# Substitutions in a nanobody against quinol monooxygenase YgiN

The target, quinol monooxygenase YgiN from Bacillales: MSKYSLLGKFTVQEGKRDTLTDILLKAAESMMNLDECQIYLVNISEVELNTVYVYEVWRDEEAHQASLTLEATQTLIKRAKPIITGMERICTLKTVGGKGV

The starting nanobody, numbered sequentially along its chain: EVQLVESGGGLVQPGGSLRLSCAASGRTSSIFAIGWFRQAPGQEREFVALILIYYGYTDYSDSAKGRFTISRDNAKNTVYLQMNSLKPEDTGVYFCAADLLGSEDWDYWGQGTQVTVSS

This is the structural model for those sequences.
């Protein structure tokens, strides 16, 4: 059964990338005990200094949507919204298999 | 920097349906959420529904829950409000609004589209 994957791009206020990274890593930590979330990776670029990329793999879209009601997810959104200047889903993917999934 | 244009309003009988559209243009990557609000004559503007653009999470007022559905077109910067089982109490001007990143307020508003539910 294919899995629901997405790559998100977050542009952040100048000087706030470390702050956003810390917020997102706390969200990733909360996913460690959530079987529906199989991958949650927070990524930075050495070229795009005000950008953070997040790659997520979920059992299905319904599981991802349900995660949005979690207290940890709501806290993430509240803390991140004031410092983020752009949000874009680069792609939404159907993961058909591979190493690590 | 963001412009919003509503469409799809009209006159409909009780029990009928309408689909409203909110087309967004400009710096749409800065949009955190699109919301629908409505205002009846002599009343304050009230929340109807919202969608978080990046997340796809939706929320509704008590009066809209179960009858209205907010959605978006994946290929376009357009958010829809499907309104079913319409009642005379749903009559009013419907506005879409954008909640932008870096802010906590609804900063941008469309001009509104009239919805009239009467026999």
């Amino acid at each position: 059964m294919s899995k629901y994957s997405l790559l998100g791009k977050f542009t952040v206020q100048e000087g706030k990338r470390d702050t956003l990274t810390d917020i997102l890593l706390k969200a990733a930590e909360s996913m460690m005990n959530l079987d529906e979330c199989q991958i949650y990776l927070v990524n930075i670029s050495e070229v795009e200094l005000n950008t953070v990329y997040v790659y997520e793999v979920w059992r299905d879209e319904e599981a991802h949507q349900a995660s949005l009601t979690l207290e940890a997810t709501q806290t993430l959104i509240k803390r991140a919204k004031p410092i983020i200047t752009g949000m874009e889903r680069i792609c939404t993917l159907k993961t058909v298999g591979g190493k690590g999934v | 920097e963001v412009q919003l244009v509503e469409s799809g309003g009209g006159l409909v009988q009780p029990g009928g349906s309408l689909r409203l559209s909110c087309a967004a243009s400009g710096r749409t990557s800065s949009i955190f959420a699109i919301g629908w609000f409505r205002q009846a004559p002599g009343q304050e503007r009230e929340f109807v529904a919202l969608i978080l653009i990046y997340y796809g999470y939706t929320d509704y007022s008590d009066s809209a829950k179960g009858r209205f559905t907010i959605s978006r077109d994946n290929a376009k910067n357009t958010v829809y409000l499907q309104m079913n089982s319409l009642k005379p109490e749903d009559t009013g001007v419907y506005f879409c609004a954008a909640d932008l990143l870096g802010s906590e307020d609804w900063d941008y508003w469309g001009q509104g589209t009239q919805v009239t539910v009467s026999s």

All structures and binding effects described here were predicted by computation rather than measured.

1. The first step introduced S29T, and what came out was an improvement in predicted binding. In CDR1, Ser29 had only grazed target Gly86 and Met87, whereas Thr29 formed a main-chain hydrogen bond with the backbone of Met87. The β-branched threonine may have favored the extended conformation needed to pair with that strand. This design became the reference.

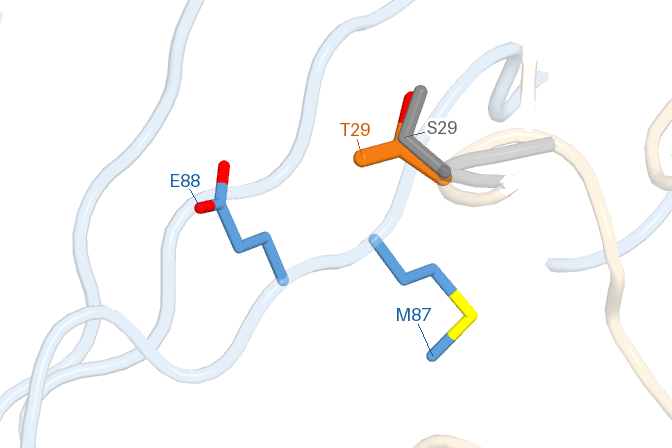
S29T beside target Met87 and Glu88, with the old side chain in gray, the new one in orange and target residues in blue. In every panel, a dashed line is a polar contact in that particular model; the text counts only contacts that most of the models share.

2. F32W, in CDR1, was an affinity-reducing substitution in the modelled complex. Phe32 lay against Ile77 and Lys81 on a target helix, and tryptophan kept both while reaching Met87. The contacts alone did not explain the decline, and Phe32 stayed.

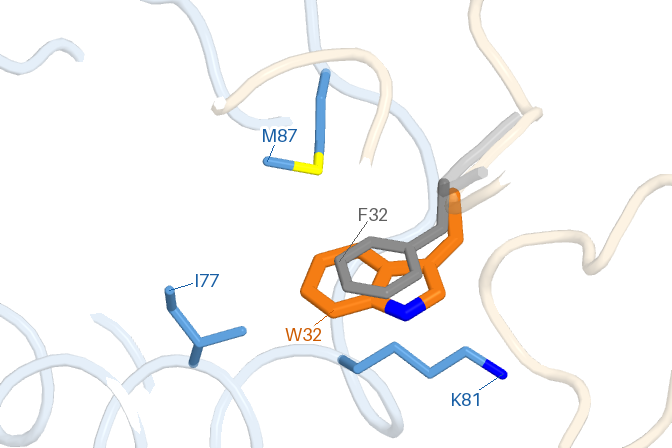
F32W with target Ile77, Lys81 and Met87.

3. Introducing D105Y into CDR3 lowered the predicted affinity. Asp105 had formed a salt bridge with target Lys81, while the neutral tyrosine found no lasting partner. Binder Leu101 also lost its contact with target Thr85. Either loss could have contributed, and the aspartate was retained.

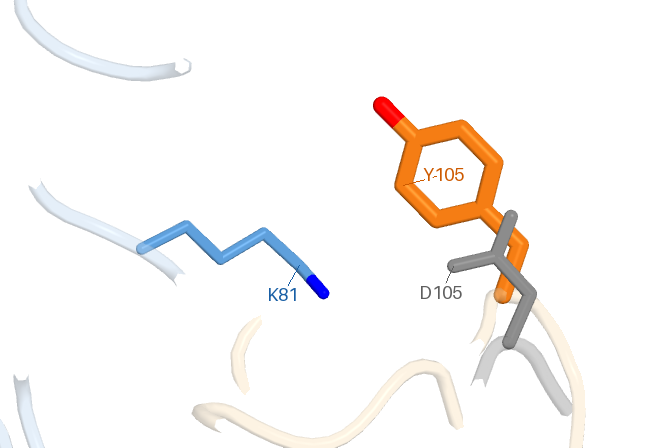
D105Y with target Lys81.

4. With Y54V came a steep decline in predicted binding. Tyr54, in CDR2, had rested on the target's strands at Gly8, Phe10, Met87, Glu88 and Arg89, its backbone hydrogen-bonded to Arg89. The valine variant could not be placed reliably on the target, perhaps because so short a side chain could not cover that surface.

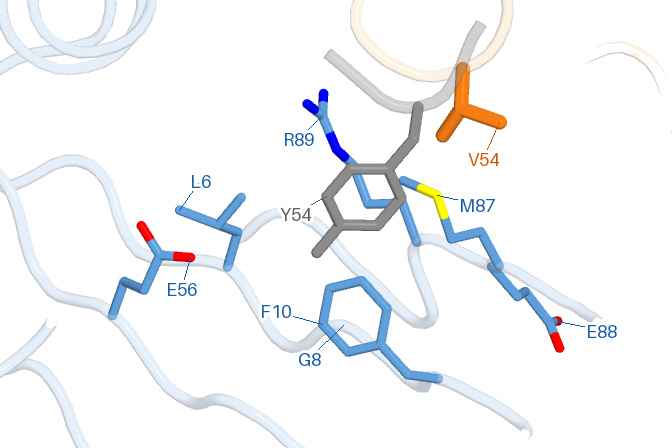
Y54V among target residues including Gly8, Phe10, Met87 and Arg89.

5. Y54Q was computed to be a strongly affinity-reducing substitution, again leaving no dependable binding geometry. Glutamine is longer than valine and can form hydrogen bonds, but it lacks a broad aromatic face, which was probably what this patch required. The reference kept Tyr54.

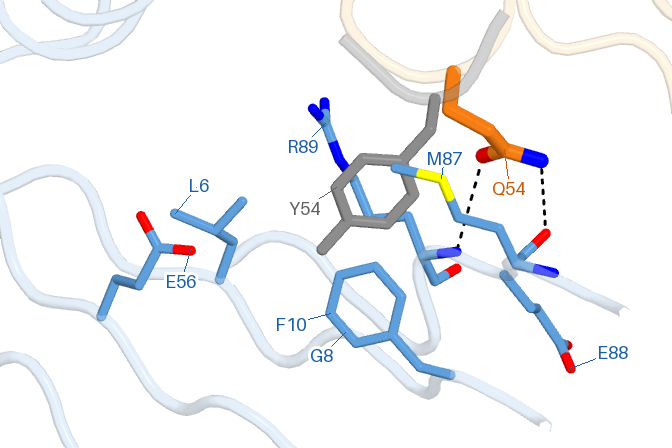
Y54Q among target residues including Gly8, Phe10, Met87 and Arg89.

6. Putting L101I into CDR3 sharply lowered the expected affinity. Leu101 had lain along target Lys81, Ile84, Thr85, Gly86 and Met87, but with isoleucine the arrangement of the complex became uncertain. Since the two residues are isomers, the likely difficulty was shape, with a branch next to the backbone fitting poorly here.

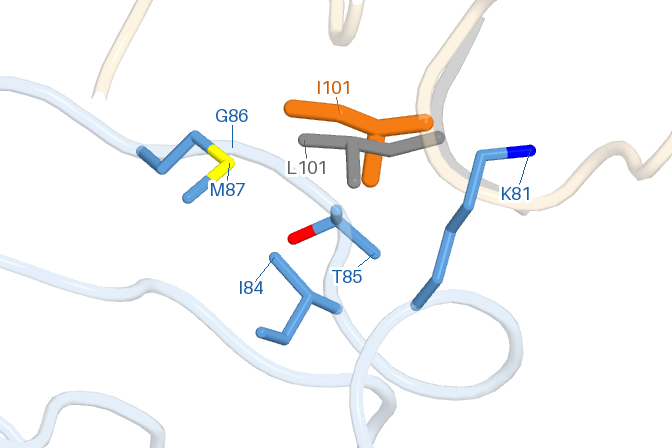
L101I with target Lys81 and Ile84 through Met87.

7. Y55E brought a large drop in modelled binding. In CDR2, Tyr55 had nestled against target Leu68, Ile77 and Met87, with a hydrogen bond from its backbone to Gln65. No convincing complex emerged with glutamate, plausibly because burying a carboxylate among nonpolar side chains is costly. The reference still carried only S29T.

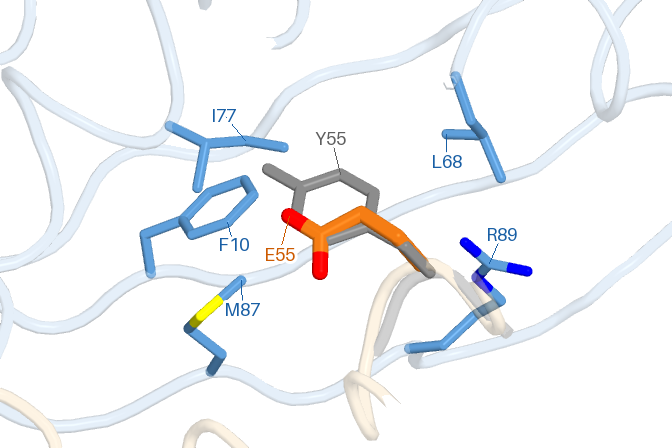
Y55E with target Phe10, Leu68, Ile77, Met87 and Arg89.

8. Together, Y55F and L101A were predicted to enhance affinity. Phe55 kept target Ile77, exchanged Leu68 and Met87 for Phe10, and hydrogen-bonded through its backbone to Arg89 instead of Gln65. Ala101 retained only target Ile84 and Thr85. Elsewhere, binder Ser30 gained a hydrogen bond to the backbone of target Thr85, while binder Phe32 and Leu52 reached target Met87 and Ile77, respectively. The smaller side chains may have let the loops settle differently, though neither substitution could be credited alone. Both entered the reference.

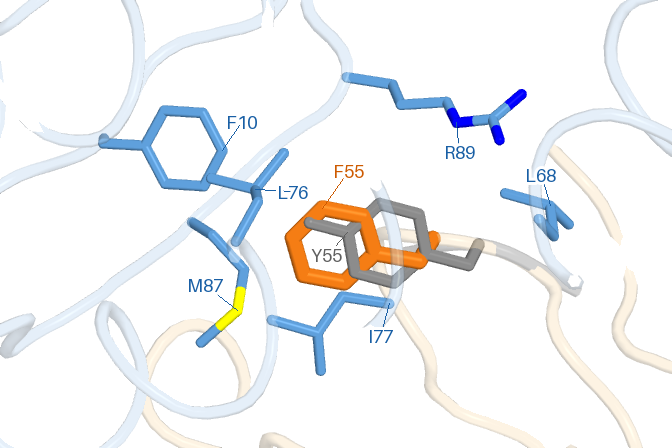
Y55F among target residues including Phe10, Leu68, Ile77 and Arg89.

9. Introducing F55D greatly lowered the computed affinity. Aspartate touched target Leu68 but gave up Phe10, Ile77 and the bond to Arg89. Binder Ser30 and Gly56 lost their hydrogen bonds to target Thr85 and Gln65, and a salt bridge from binder Asp105 to target Lys81 did not compensate. As with glutamate, a negative charge seemed ill suited to this hydrophobic site.

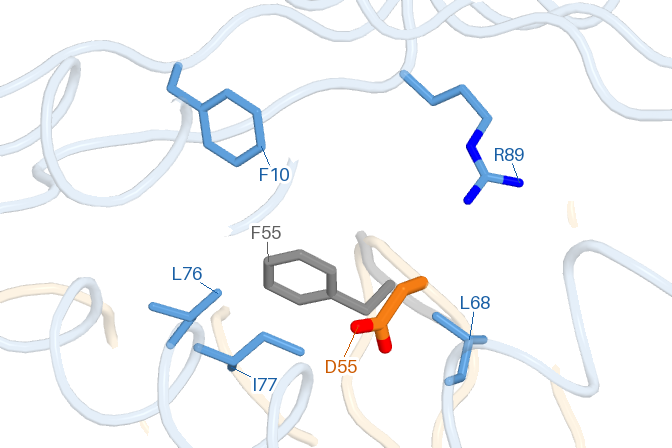
F55D with target Phe10, Leu68, Leu76, Ile77 and Arg89.

10. Combining G56Q with S103E gave a decline in predicted binding. In CDR2, Gln56 preserved the backbone hydrogen bond to target Gln65 and added packing against Arg89. In CDR3, Glu103 merely brushed target Lys81, to which the serine's backbone had been hydrogen-bonded. Binder Phe55 gained target Leu68, and binder Asp105 paired with Lys81. Losing that hydrogen bond or glycine's flexibility may have outweighed the gains, and neither substitution was kept.

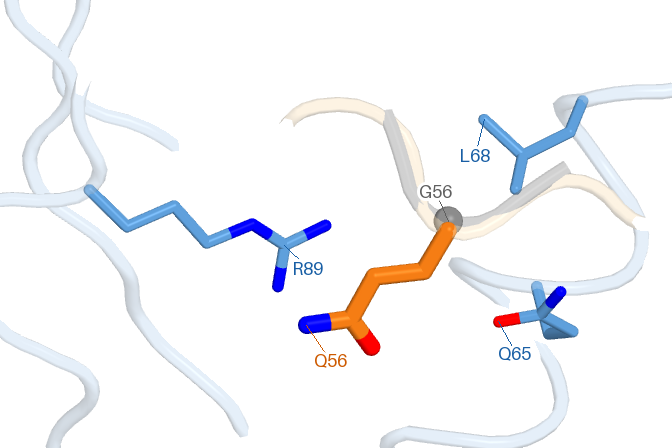
G56Q with target Gln65, Leu68 and Arg89.

11. The pair Y57F and G102F was affinity-reducing in the model. Tyr57, in CDR2, had leaned on target Leu68, while phenylalanine only skimmed Leu68 and Gln74. In CDR3, Phe102 maintained glycine's main-chain bond to target Lys81 and reached Gln13, and binder Leu100 gained a backbone hydrogen bond to Lys81. Looser packing at 57 or strain at 102 could have been responsible, but this step did not separate them.

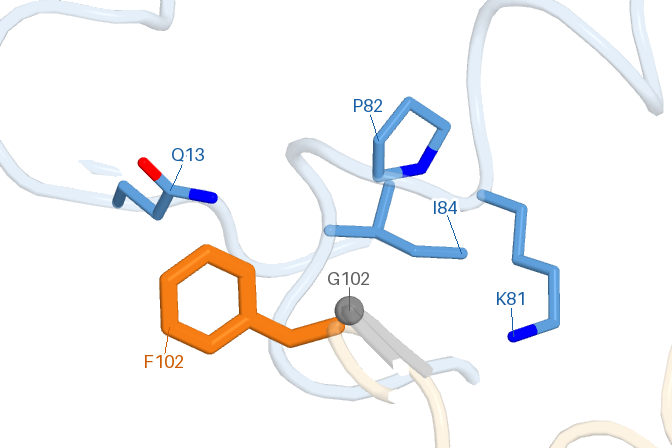
G102F with target Gln13, Lys81, Pro82 and Ile84.

12. Introducing T29F and Y57H lowered the predicted affinity severely. Phe29 still paired with the backbone of target Met87 and added contact with Gly86, but His57 made only glancing contact with Leu68 and Gln74. Binder Phe32 picked up target Ile84, while binder Phe55 lost its hydrogen bond to target Arg89. A loosened CDR2 was one possible cause, with either substitution potentially to blame. The reference remained that of step 8.

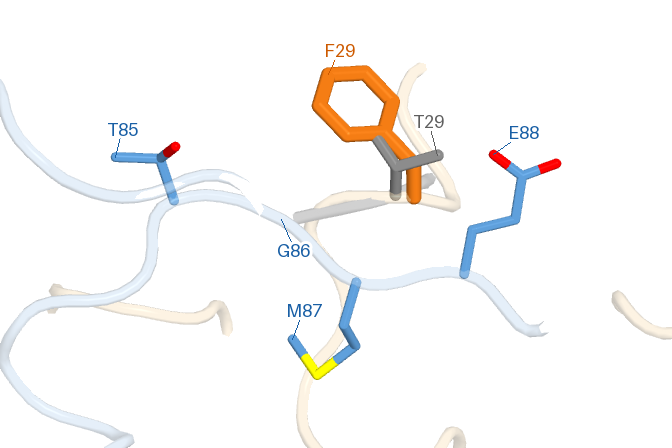
T29F with target Thr85 through Glu88.

13. With F55W, the result was an improvement in expected binding. Tryptophan preserved the packing against target Phe10 and Ile77 and the backbone hydrogen bond to Arg89, and it extended to Leu68. The larger indole apparently spanned this hydrophobic site more fully than a phenyl ring. This design became the reference.

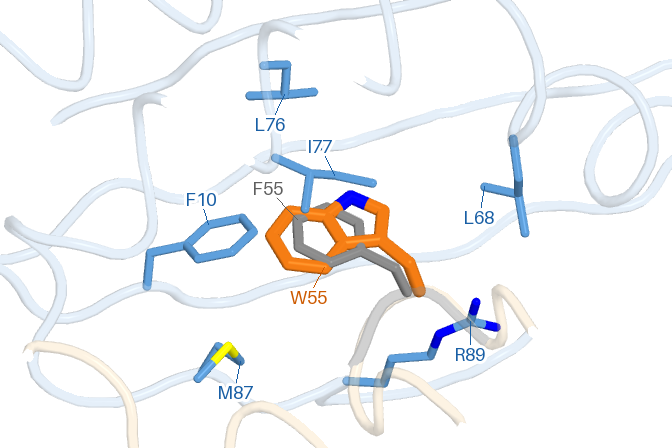
F55W among target residues including Phe10, Leu68, Ile77 and Arg89.

14. Y57I with A101L was roughly affinity-neutral in the prediction. Ile57 held target Leu68 but lost Gln74, while Leu101 added target Gly86 and Met87 to alanine's contacts. Binder Trp55 reached Met87 too, and the side chain of binder Tyr54 hydrogen-bonded to target Arg89. However, the backbone bonds from binder Tyr54 and Trp55 to Arg89, and from binder Gly56 to target Gln65, disappeared. Gains and losses may have cancelled, and the reference stood.

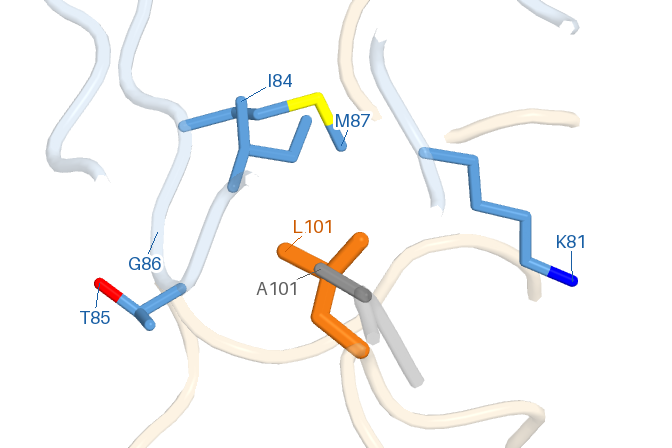
A101L with target Lys81 and Ile84 through Met87.

15. Introducing E104D into CDR3 left the computed affinity about where it was. Both acids sat at the fringe of target Lys81, so shortening the side chain while keeping its charge presumably changed little. Glu104 stayed.

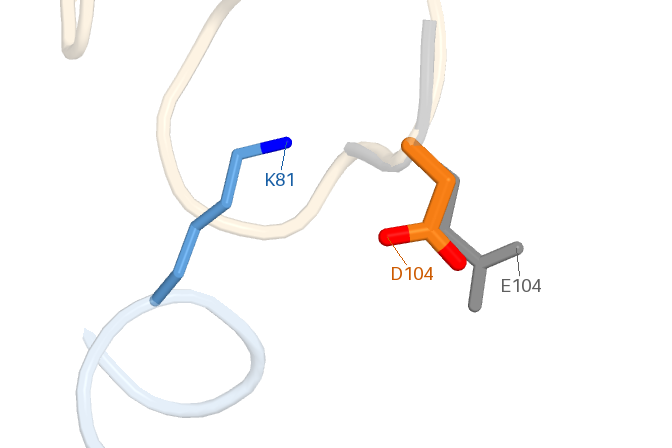
E104D with target Lys81.

16. T29R together with Y54W produced a large decline in predicted binding. Arg29 kept the main-chain pairing with target Met87 and added a salt bridge to Glu88. Trp54 retained tyrosine's contacts and hydrogen-bonded to the backbone of target Glu88. Yet binder Trp55 and Gly56 lost their backbone bonds to target Arg89 and Gln65. The bulkier ring may have displaced its CDR2 neighbors, although an effect of the arginine could not be excluded. Neither was carried forward.

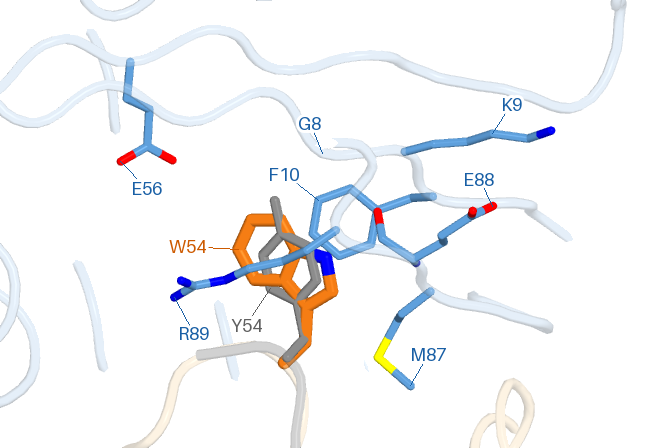
Y54W among target residues including Phe10, Met87, Glu88 and Arg89.

The best design was the reference from step 13, which carried S29T, Y55W and L101A and was predicted to bind far better than the starting nanobody.

Its sequence: EVQLVESGGGLVQPGGSLRLSCAASGRTTSIFAIGWFRQAPGQEREFVALILIYWGYTDYSDSAKGRFTISRDNAKNTVYLQMNSLKPEDTGVYFCAADLAGSEDWDYWGQGTQVTVSS

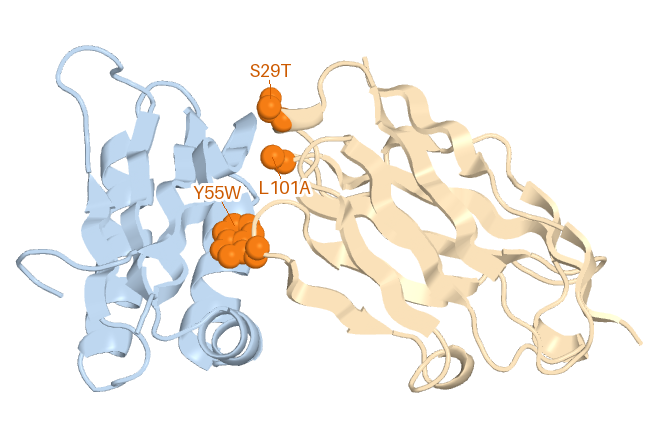
The final complex, with the target in pale blue, the binder in pale orange and the side chains changed by S29T, Y55W and L101A as orange spheres.

Above all, the predictions favored a binder with adjacent aromatic residues in CDR2. Tyr54 covered the target's strands around Gly8, Phe10 and Met87 through Arg89, while position 55 did best with tryptophan, bridging target Phe10, Leu68 and Ile77. Binder Phe32, Leu52 and Tyr57 extended the packing over the helical part of the site.

Around that core, the predictions favored compact residues and main-chain hydrogen bonds: binder Thr29 to target Met87, binder Gly56 to target Gln65, and binder Gly102 and Ser103 to target Lys81, which also formed a salt bridge with binder Asp99. Position 101 accommodated alanine or leucine beside target Ile84 and Thr85, and position 104 took either acid.

The clearest things to avoid were an acid at binder position 55, valine or glutamine at 54, and isoleucine at 101. Tryptophan at 32 and tyrosine at 105 carried smaller predicted penalties. Larger residues at 29, 54, 56, 102 and 103, and phenylalanine or histidine at 57, were disfavored only in pairs, so their individual effects remained uncertain. Added contacts alone were a poor guide to predicted affinity, particularly when backbone hydrogen bonds were lost in exchange.